Side-chain replacements in a minibinder against a Methanopyri epimerase

The target is a predicted epimerase from Methanopyri, related to ribulose-5-phosphate 4-epimerase.

Target sequence: MKVPSSSLAGLRRTVAELCKEVHRAGLTIGGSGNVSVRSGRYVAVSPSGFRLSDVRPRHVPIVDVEGREVLGTTKPTSELLMHLSLYREVGDGVVIHTHSPYLTALVHSGNRPPETEDLRRSVGEIVWVEYQPPGSERLAEAVAKVARKPMVAALERHGGLVVADRPEAALRLAEALEEAARLAVLRPHP

Starting binder: MKEKKSVDEIVDGVKVRAIQDGNTIRIKLGDTFYRIEVKDGKVKMFKKEKGKKLKELNKEEIRKNLNELVDYVEPPFEDIDDLVLLLD

Here is the predicted structure of the unmutated complex.
């Protein structure tokens, strides 16, 4: 899976394909989770109200970096502000926001996922973001303050967030974050 | 700048045939035909549905139809979606 050039159709196809991969990897529950790609002035972002497995290119809206509509007939994810705030800090790239089962269990318990060796080598520390209401400007501001690329973050009582240069790299980080959470949750702690 | 391109394939059970010749792109999607003309930085788009006359689309109709075409038009016609930039 690769990011096509700056064509709008290419960005939309990249997001649709990444949505399917995130779903296939088990990183979302129901219609949760969202994906975007930025190239230059344009951000292709997953739609609200869709299971990620059902997202086709025509369902992927394009907005500019200020959030103004460019193309598409569907409403962007409710987390659009968070995605845009990250891109303002890091430039072009890929953002995946997950609601994966084991990570969700940890962060709702107030526990932080451990850094595995793979995560430490790729991103250093996992960023912890204290609770902010989903879809809010406060959440967008909170992630912007710590934004970097690449980044793996755990959002208190919410889910996961990854930022990377390329779709495949972002997907690997999201999978690694869930695996780290899985290992922590499944440890025997009577 | 624009080179001649052509496509003939089946996408999701729909036969797609498209030819770009100079500044004119002709697309057949099942029984529906489109003609897109790009001249002097402006886009005109025409649609012909079975049993109907050829219709010139207004700006909002062009936007809607280009959005629908993105599921069916593969490279080398990837730049068709970028035509939305010329509507503004």
């Amino acid at each position: 899976m690769k990011v096509p050039s700056s064509s709008l159709a290419g960005l939309r196809r990249t997001v649709a394909e990444l949505c399917k991969e995130v779903h296939r990897a088990g990183l979302t529950i129901g219609g949760s989770g969202n994906v975007s790609v930025r190239s230059g002035r344009y951000v292709a972002v997953s739609p609200s109200g869709f299971r990620l497995s059902d997202v086709r290119p025509r369902h992927v809206p394009i907005v500019d970096v200020e959030g103004r509509e460019v193309l598409g007939t569907t409403k962007p994810t409710s987390e659009l502000l968070m995605h845009l705030s990250l891109y303002r800090e890091v430039g072009d790239g890929v953002v995946i926001h997950t609601h994966s089962p084991y990570l969700t269990a940890l962060v709702h318990s107030g526990n932080r996922p451990p850094e595995t060796e793979d995560l430490r080598r790729s991103v250093g520390e996992i960023v912890w973001v204290e609770y902010q209401p989903p879809g809010s400007e406060r959440l967008a501001e909170a992630v912007a303050k710590v934004a970097r690329k690449p980044m793996v973050a755990a959002l208190e009582r919410h889910g996961g967030l990854v930022v990377a240069d390329r779709p495949e790299a972002a997907l690997r980080l999201a999978e690694a974050l869930e695996e780290a959470a899985r290992l922590a949750v499944l440890r025997p702690h009577p | 700048m624009k080179e001649k391109k052509s496509v003939d394939e089946i996408v999701d059970g729909v036969k797609v045939r498209a030819i770009q010749d100079g500044n004119t792109i002709r697309i057949k999607l099942g029984d529906t035909f489109y003609r897109i003309e790009v001249k002097d930085g402006k886009v005109k788009m025409f649609k012909k549905e079975k049993g109907k006359k050829l219709k010139e689309l207004n700006k909002e109709e062009i936007r809607k139809n280009l959005n629908e075409l993105v599921d069916y038009v593969e490279p080398p016609f990837e730049d068709i979606d970028d035509l939305v930039l010329l509507l503004d």

All structures and binding outcomes here are computational predictions, and none comes from an assay.

The first variant makes the replacement D82I in the binder's second helix, where the aspartate only grazes target S7 and L8. Predicted binding is about the same, so the starting design remains the running best. The isoleucine just brushes target S6, which suggests that in this pose neither side chain is close enough to matter much.

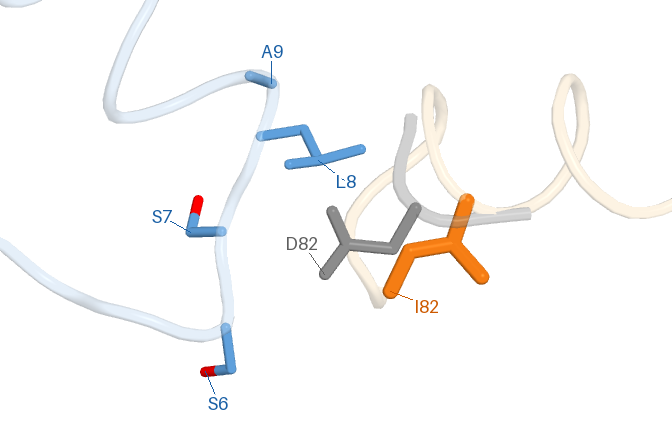
D82I near target S6, S7 and L8, with the old side chain in gray, the new one in orange and target residues in blue. Throughout, dashed lines are the polar contacts of just the one model drawn; the text counts only contacts that most of the models share.

Next come Y72F in the first helix and D81E and L85K in the second. Binder Y72 skims target R56, D81 rests on target A9 and L71 and forms a salt bridge with R12, and L85 lies against target L8. This variant underperforms in silico and has no reliable pose. Putting a charged lysine against a leucine is a plausible cause, though the other replacements could contribute.

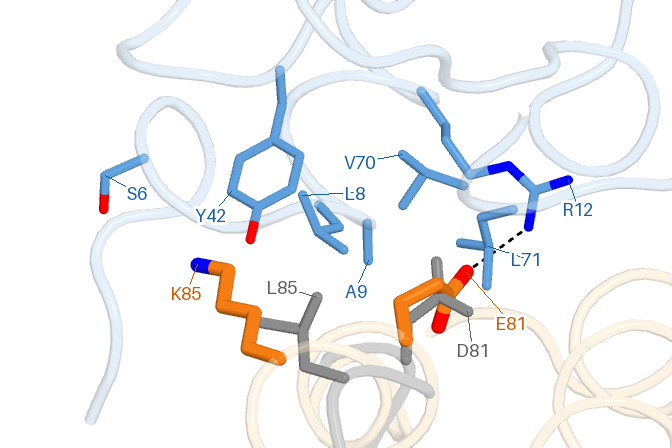
D81E and L85K with target L8, A9, R12, Y42 and L71.

D81G and D82F change neighbors in the second helix, one paired with target R12 and the other at the edge of target S7 and L8. Predicted affinity is far lower. The binder cannot be placed with confidence. Glycine gives up the side-chain contacts and tends to loosen helices, while phenylalanine adds bulk, and either might be responsible.

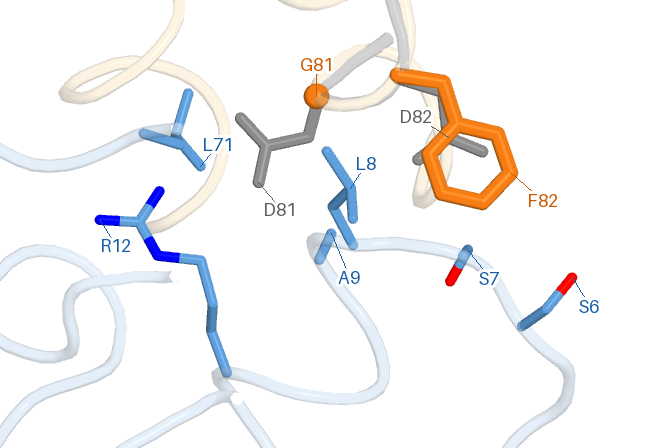
D81G and D82F laid onto the earlier pose, near target S7, L8, R12 and L71.

Another variant pairs D71N in the first helix with E74D in the following loop. Binder D71 forms salt bridges with target R56 and R58 and a hydrogen bond to the R58 backbone, while E74 hardly reaches target R13. The pair outperforms the starting design in silico by a wide margin and becomes the running best.

The pose shifts. Binder D74 takes over the arginine contacts, and N71 hydrogen-bonds to the side chain and backbone of target T73. Binder N67 leaves target R12 and R58 for E69 and G72, binder V11 settles against target R58, and binder D12 loses its salt bridge to target R56. Probably the arginines now hold the loop's acid, leaving the first helix free to meet a polar target loop, but neither replacement can be credited alone.

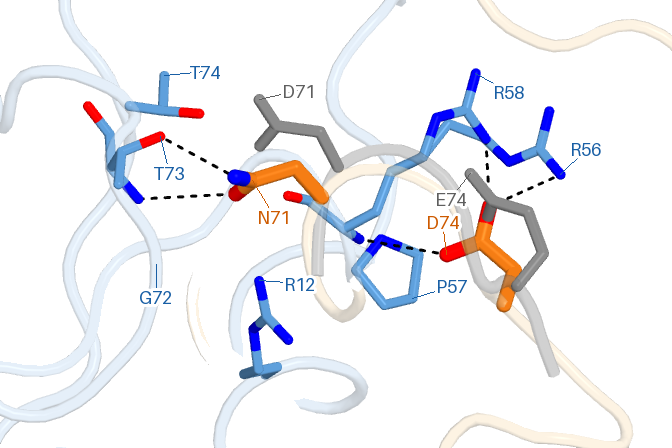
D71N and E74D with target R56, R58 and T73, the old binder laid onto the new pose.

On that background, N67F, N71E and V84E are made together. Binder N67 hydrogen-bonds to target E69 and the G72 backbone, N71 to target T73, and V84 in the second helix sits against target L71. The combination is computed to be strongly unfavorable, and no dependable pose emerges. Phenylalanine and glutamate cannot donate hydrogen bonds as asparagine does, and a charge beside a leucine may add to the cost.

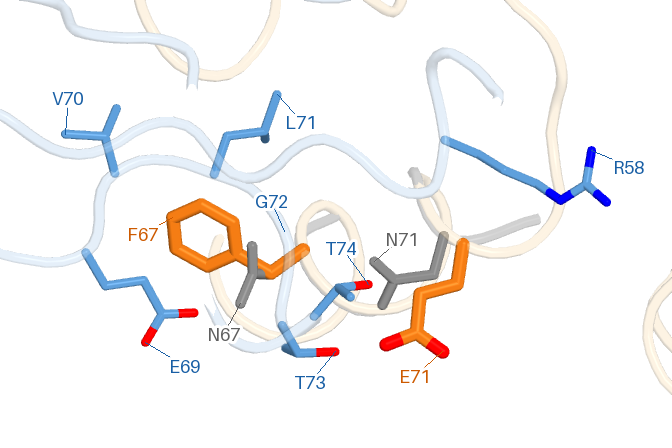
N67F and N71E laid onto the earlier pose, near target E69, G72 and T73.

N71S and D82N alter the binder's link to target T73 and an aspartate that, since the shift, lies against target S7 and L8 and hydrogen-bonds to the L8 backbone. Predicted binding is much weaker. Serine keeps a bond to the T73 side chain but loses the backbone, and N82 bonds to the backbone of target S5 instead. Binder P75 gains contact with target R13 and P57, while N67 loses target E69. The original backbone bonds may need quite exact length and chemistry.

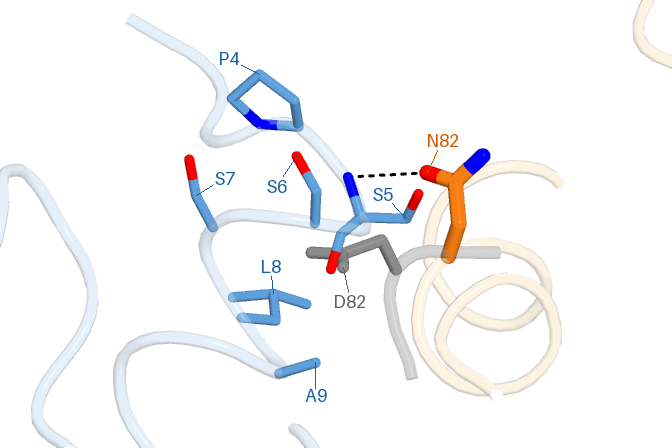
D82N with target S5, S6, S7 and L8.

The next set is N71M, D82K and L85Q, at binder positions that meet target T73, S7 and L8. The result is expected to be a far weaker binder, with no trustworthy pose. Each replacement could plausibly hurt: methionine lacks the amide that bonds to T73, lysine cannot accept a backbone hydrogen bond, and glutamine makes a hydrophobic contact more polar.

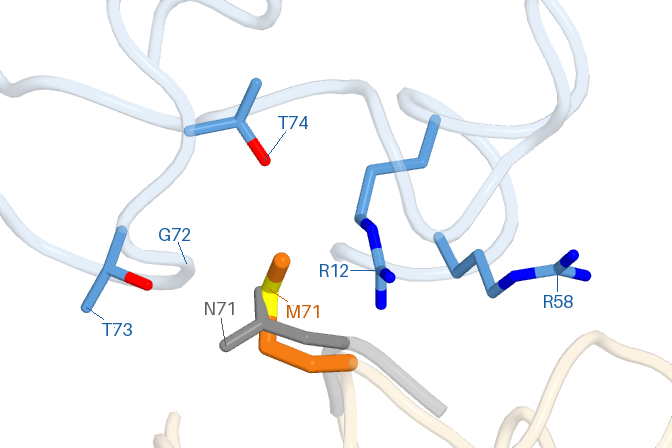
N71M with target R58, G72 and T73.

N67H, Y72D and D82N follow. Binder N67 bonds to target E69 and G72, Y72 lightly brushes target R58, and D82 holds the backbone of target L8. This variant underperforms heavily in silico, and its placement is uncertain. It shares D82N with an earlier poor variant, which casts suspicion on that replacement without isolating it.

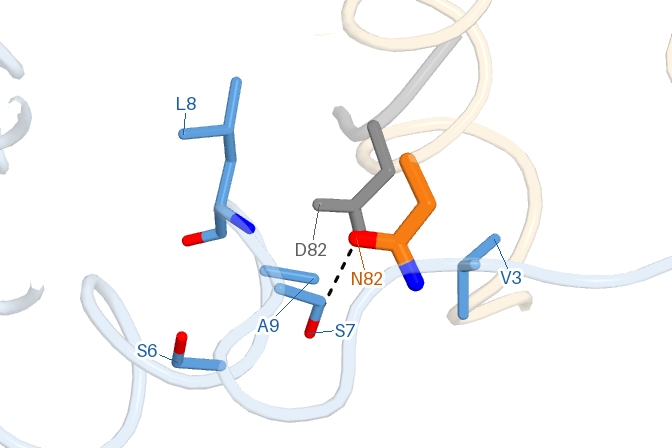
D82N with target S6, S7, L8 and A9.

V73D is a single replacement in the binder loop, at a valine that makes only glancing contact with target R58. Predicted affinity is much lower. The aspartate finds no lasting partner. Binder D12 gains a salt bridge with target R58, but binder N67, N71 and D74 lose their hydrogen bonds to target E69, the T73 backbone and the R58 backbone, respectively. The valine may matter indirectly, by helping to position its neighbors.

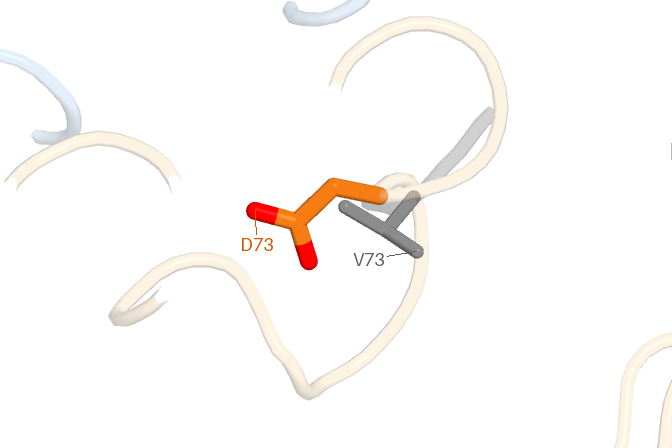
V73D, with no target residue near enough to be drawn.

N71D and D74G replace the binder's amide at target T73 and its acid at target R56 and R58. Predicted binding is weaker than for the running best. The pose moves back toward the starting arrangement: binder D71 takes the arginines, G74 only skims target R13, and binder D12 and N67 recover their original partners. This supports the idea that the location of the acid sets how the binder docks.

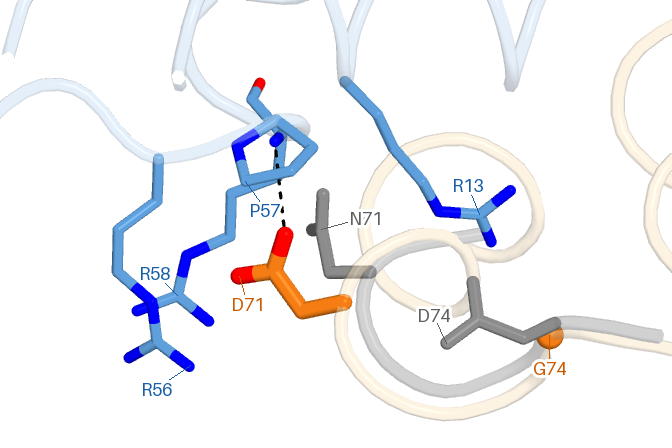
N71D and D74G with target R13, R56 and R58, the old binder laid onto the new pose.

D74A comes with L83K and L86F. Binder D74 pairs with target R56 and R58, whereas the two leucines of the second helix have no consistent target contact. The set is computed to be highly unfavorable and yields no convincing pose. Leaving the arginines without their acid is a likely reason, although replacing the leucines could also disturb the binder's own fold.

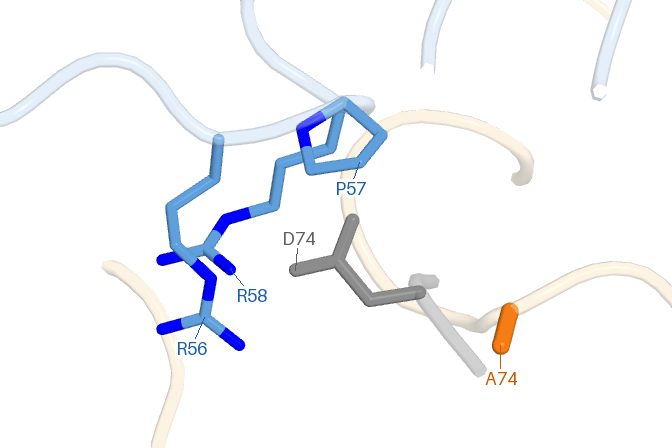
D74A laid onto the earlier pose, near target R56, P57 and R58.

D82L changes only the binder aspartate that sits on target S7 and L8 and bonds to the L8 backbone. In silico, it greatly underperforms the running best, and the pose is unresolved. A leucine side chain cannot make that hydrogen bond. The similar D82I made little difference in the starting pose, so the aspartate seems to have become important once the shift brought it against the target.

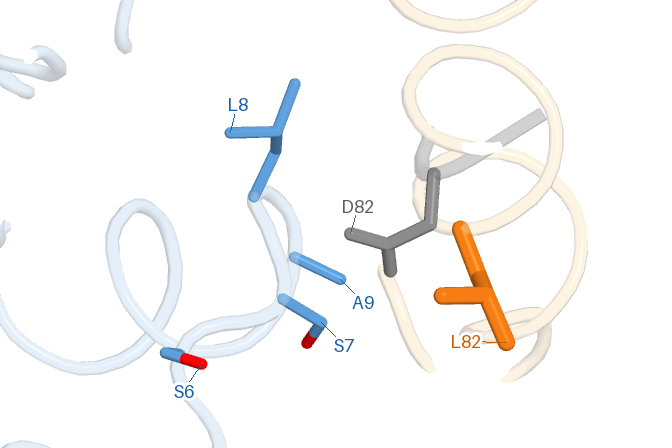
D82L with target S7, L8 and A9.

V70I adds one methylene group to a first-helix valine nestled against target R12 and L71. Predicted binding is far weaker. There is no reliable pose to show why, but the space may be too snug for a larger side chain.

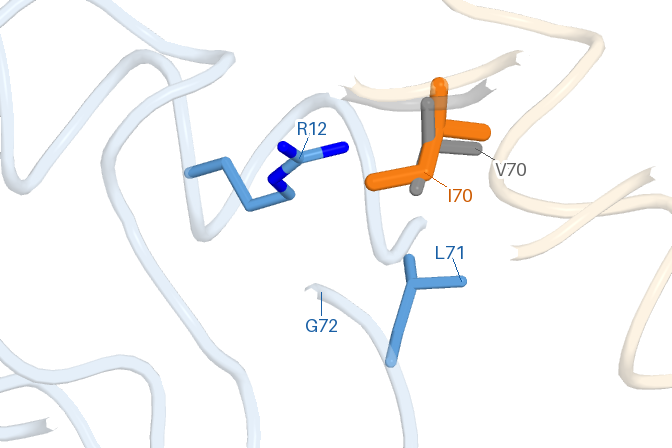
Binder V70I with target R12, L71 and G72.

E78D shortens an acid in the second helix that touches target A9 and forms a salt bridge with R13. Predicted affinity is higher, and the replacement joins D71N and E74D in the running best. Aspartate keeps both contacts. Binder P75 now rests on target R13 and P57, and D82 gains a hydrogen bond to target S7, while N67 loses its bond to target E69. The shorter side chain may draw this part of the binder closer.

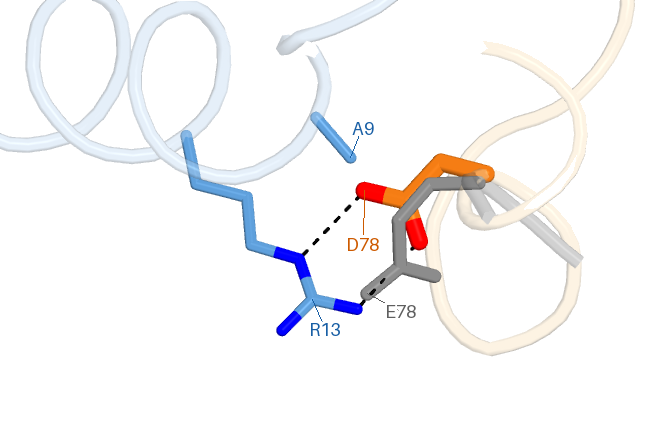
E78D with target A9 and R13.

D74W and D82H put aromatic rings in place of the binder acids that engage target R56 and R58 and target S7 and L8. The variant is expected to be a much weaker binder. No pose can be assigned with confidence. Losing both carboxylates probably removes anchors in separate parts of the interface, and the rings may not fit.

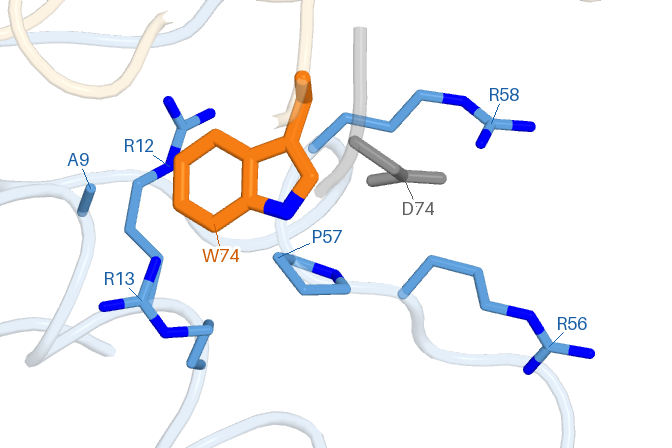
D74W with target R13, R56, P57 and R58.

V11H, V70W and D79I span the binder's first strand and both helices. V11 leans on target R58, V70 lies against target R12 and L71 and bonds to R12 through its own backbone, and D79 forms a salt bridge with target R13. Together they are computed to be very unfavorable, with no settled pose. Tryptophan is a natural suspect where even isoleucine fared poorly, but the lost salt bridge or the histidine may also count.

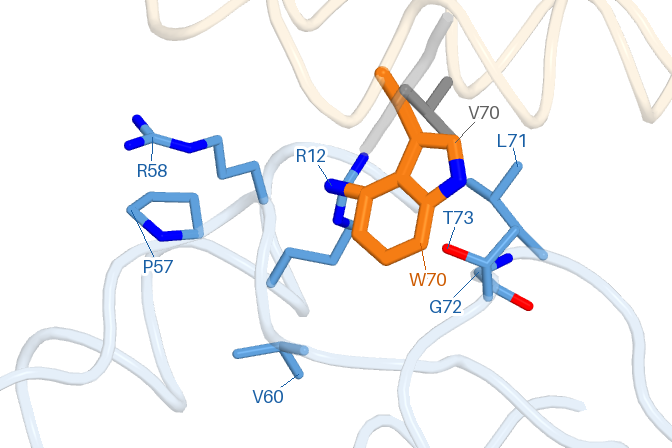
Binder V70W with target R12, P57, R58 and L71.

In another variant, N71S, P75Q and D82F replace the binder residues contacting target T73, target R13 and P57, and target S7 and L8, respectively. Predicted affinity falls far below that of the running best. The new contacts cannot be read reliably. Backbone hydrogen bonds are probably lost at binder positions 71 and 82, and removing proline may slacken the loop.

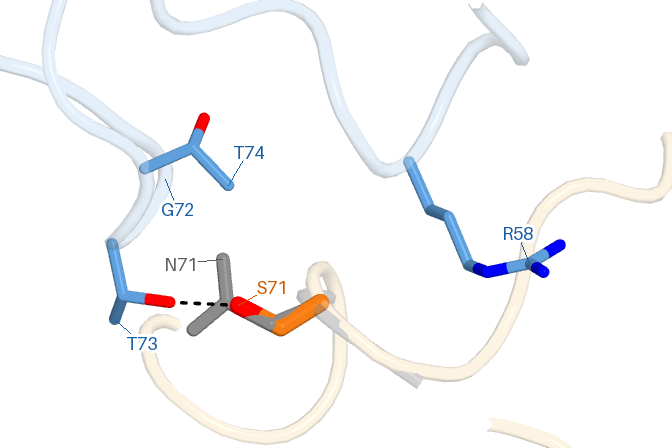
N71S with target G72, T73 and T74.

V11S, D74E and D81A are then combined. Binder V11 touches target R58, D74 pairs with target R56 and R58 and bonds to the R58 backbone, and D81 lies against target L8, A9, R12 and L71, with a salt bridge to R12. This variant outperforms the running best in silico and takes its place.

Binder S11 hydrogen-bonds to target R58, and neighboring D12 gains a salt bridge to it. Binder E74 keeps both arginine pairings without the backbone bond, and A81 touches only target A9. Binder P75, D78 and D82 lose packing against target R13, A9 and L8, respectively. More polar surroundings for R58 and the helix preference of alanine may outweigh those losses, but the contacts alone do not settle it.

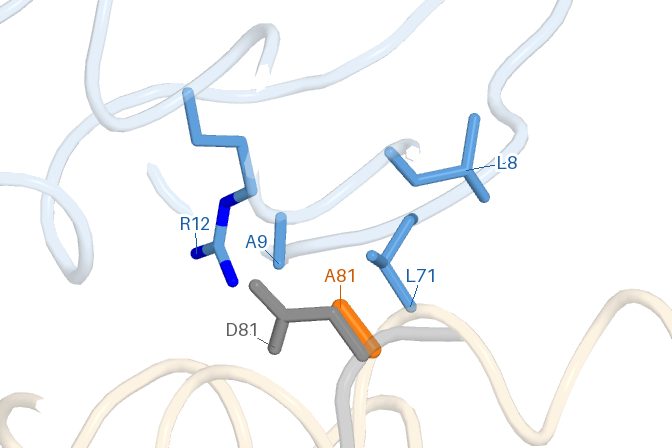
D81A with target L8, A9, R12 and L71.

The best design overall therefore carries V11S, D71N, E78D and D81A, with position 74 back at its original glutamate. Its predicted binding is far stronger than that of the starting design, and its interface is modelled with confidence.

Final binder: MKEKKSVDEISDGVKVRAIQDGNTIRIKLGDTFYRIEVKDGKVKMFKKEKGKKLKELNKEEIRKNLNELVNYVEPPFDDIADLVLLLD

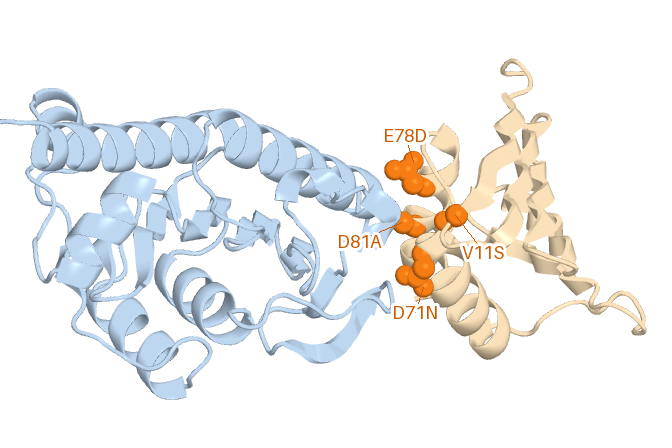
The whole final complex, with the target in pale blue, the binder in pale orange and side chains that differ from the start as orange spheres.

For this target, the predictions favor acids placed to meet its exposed arginines. Binder position 74 suits aspartate or glutamate facing target R56 and R58, with support at R58 from binder S11 and D12. Binder positions 78 and 79 pair with target R13, and aspartate is preferred to glutamate at 78. The acid at binder position 81 appears dispensable, since alanine serves there in the best design.

The predictions also favor short polar side chains that reach the target's backbone: binder N67 at target G72, N71 at target T73, and D82 at target L8 and A9, where it also bonds to S7. Hydrophobic contact comes from a compact valine at binder position 70, against target R12 and L71, and a leucine at 85, against target L8 and Y42.

The clearest things to avoid in this pose, each seen in a single replacement, are extra bulk at binder position 70, an acid in place of binder V73, and a hydrophobic side chain at 82. Combined replacements also argue, less directly, against removing the acid at 74 or the amides at 67 and 71.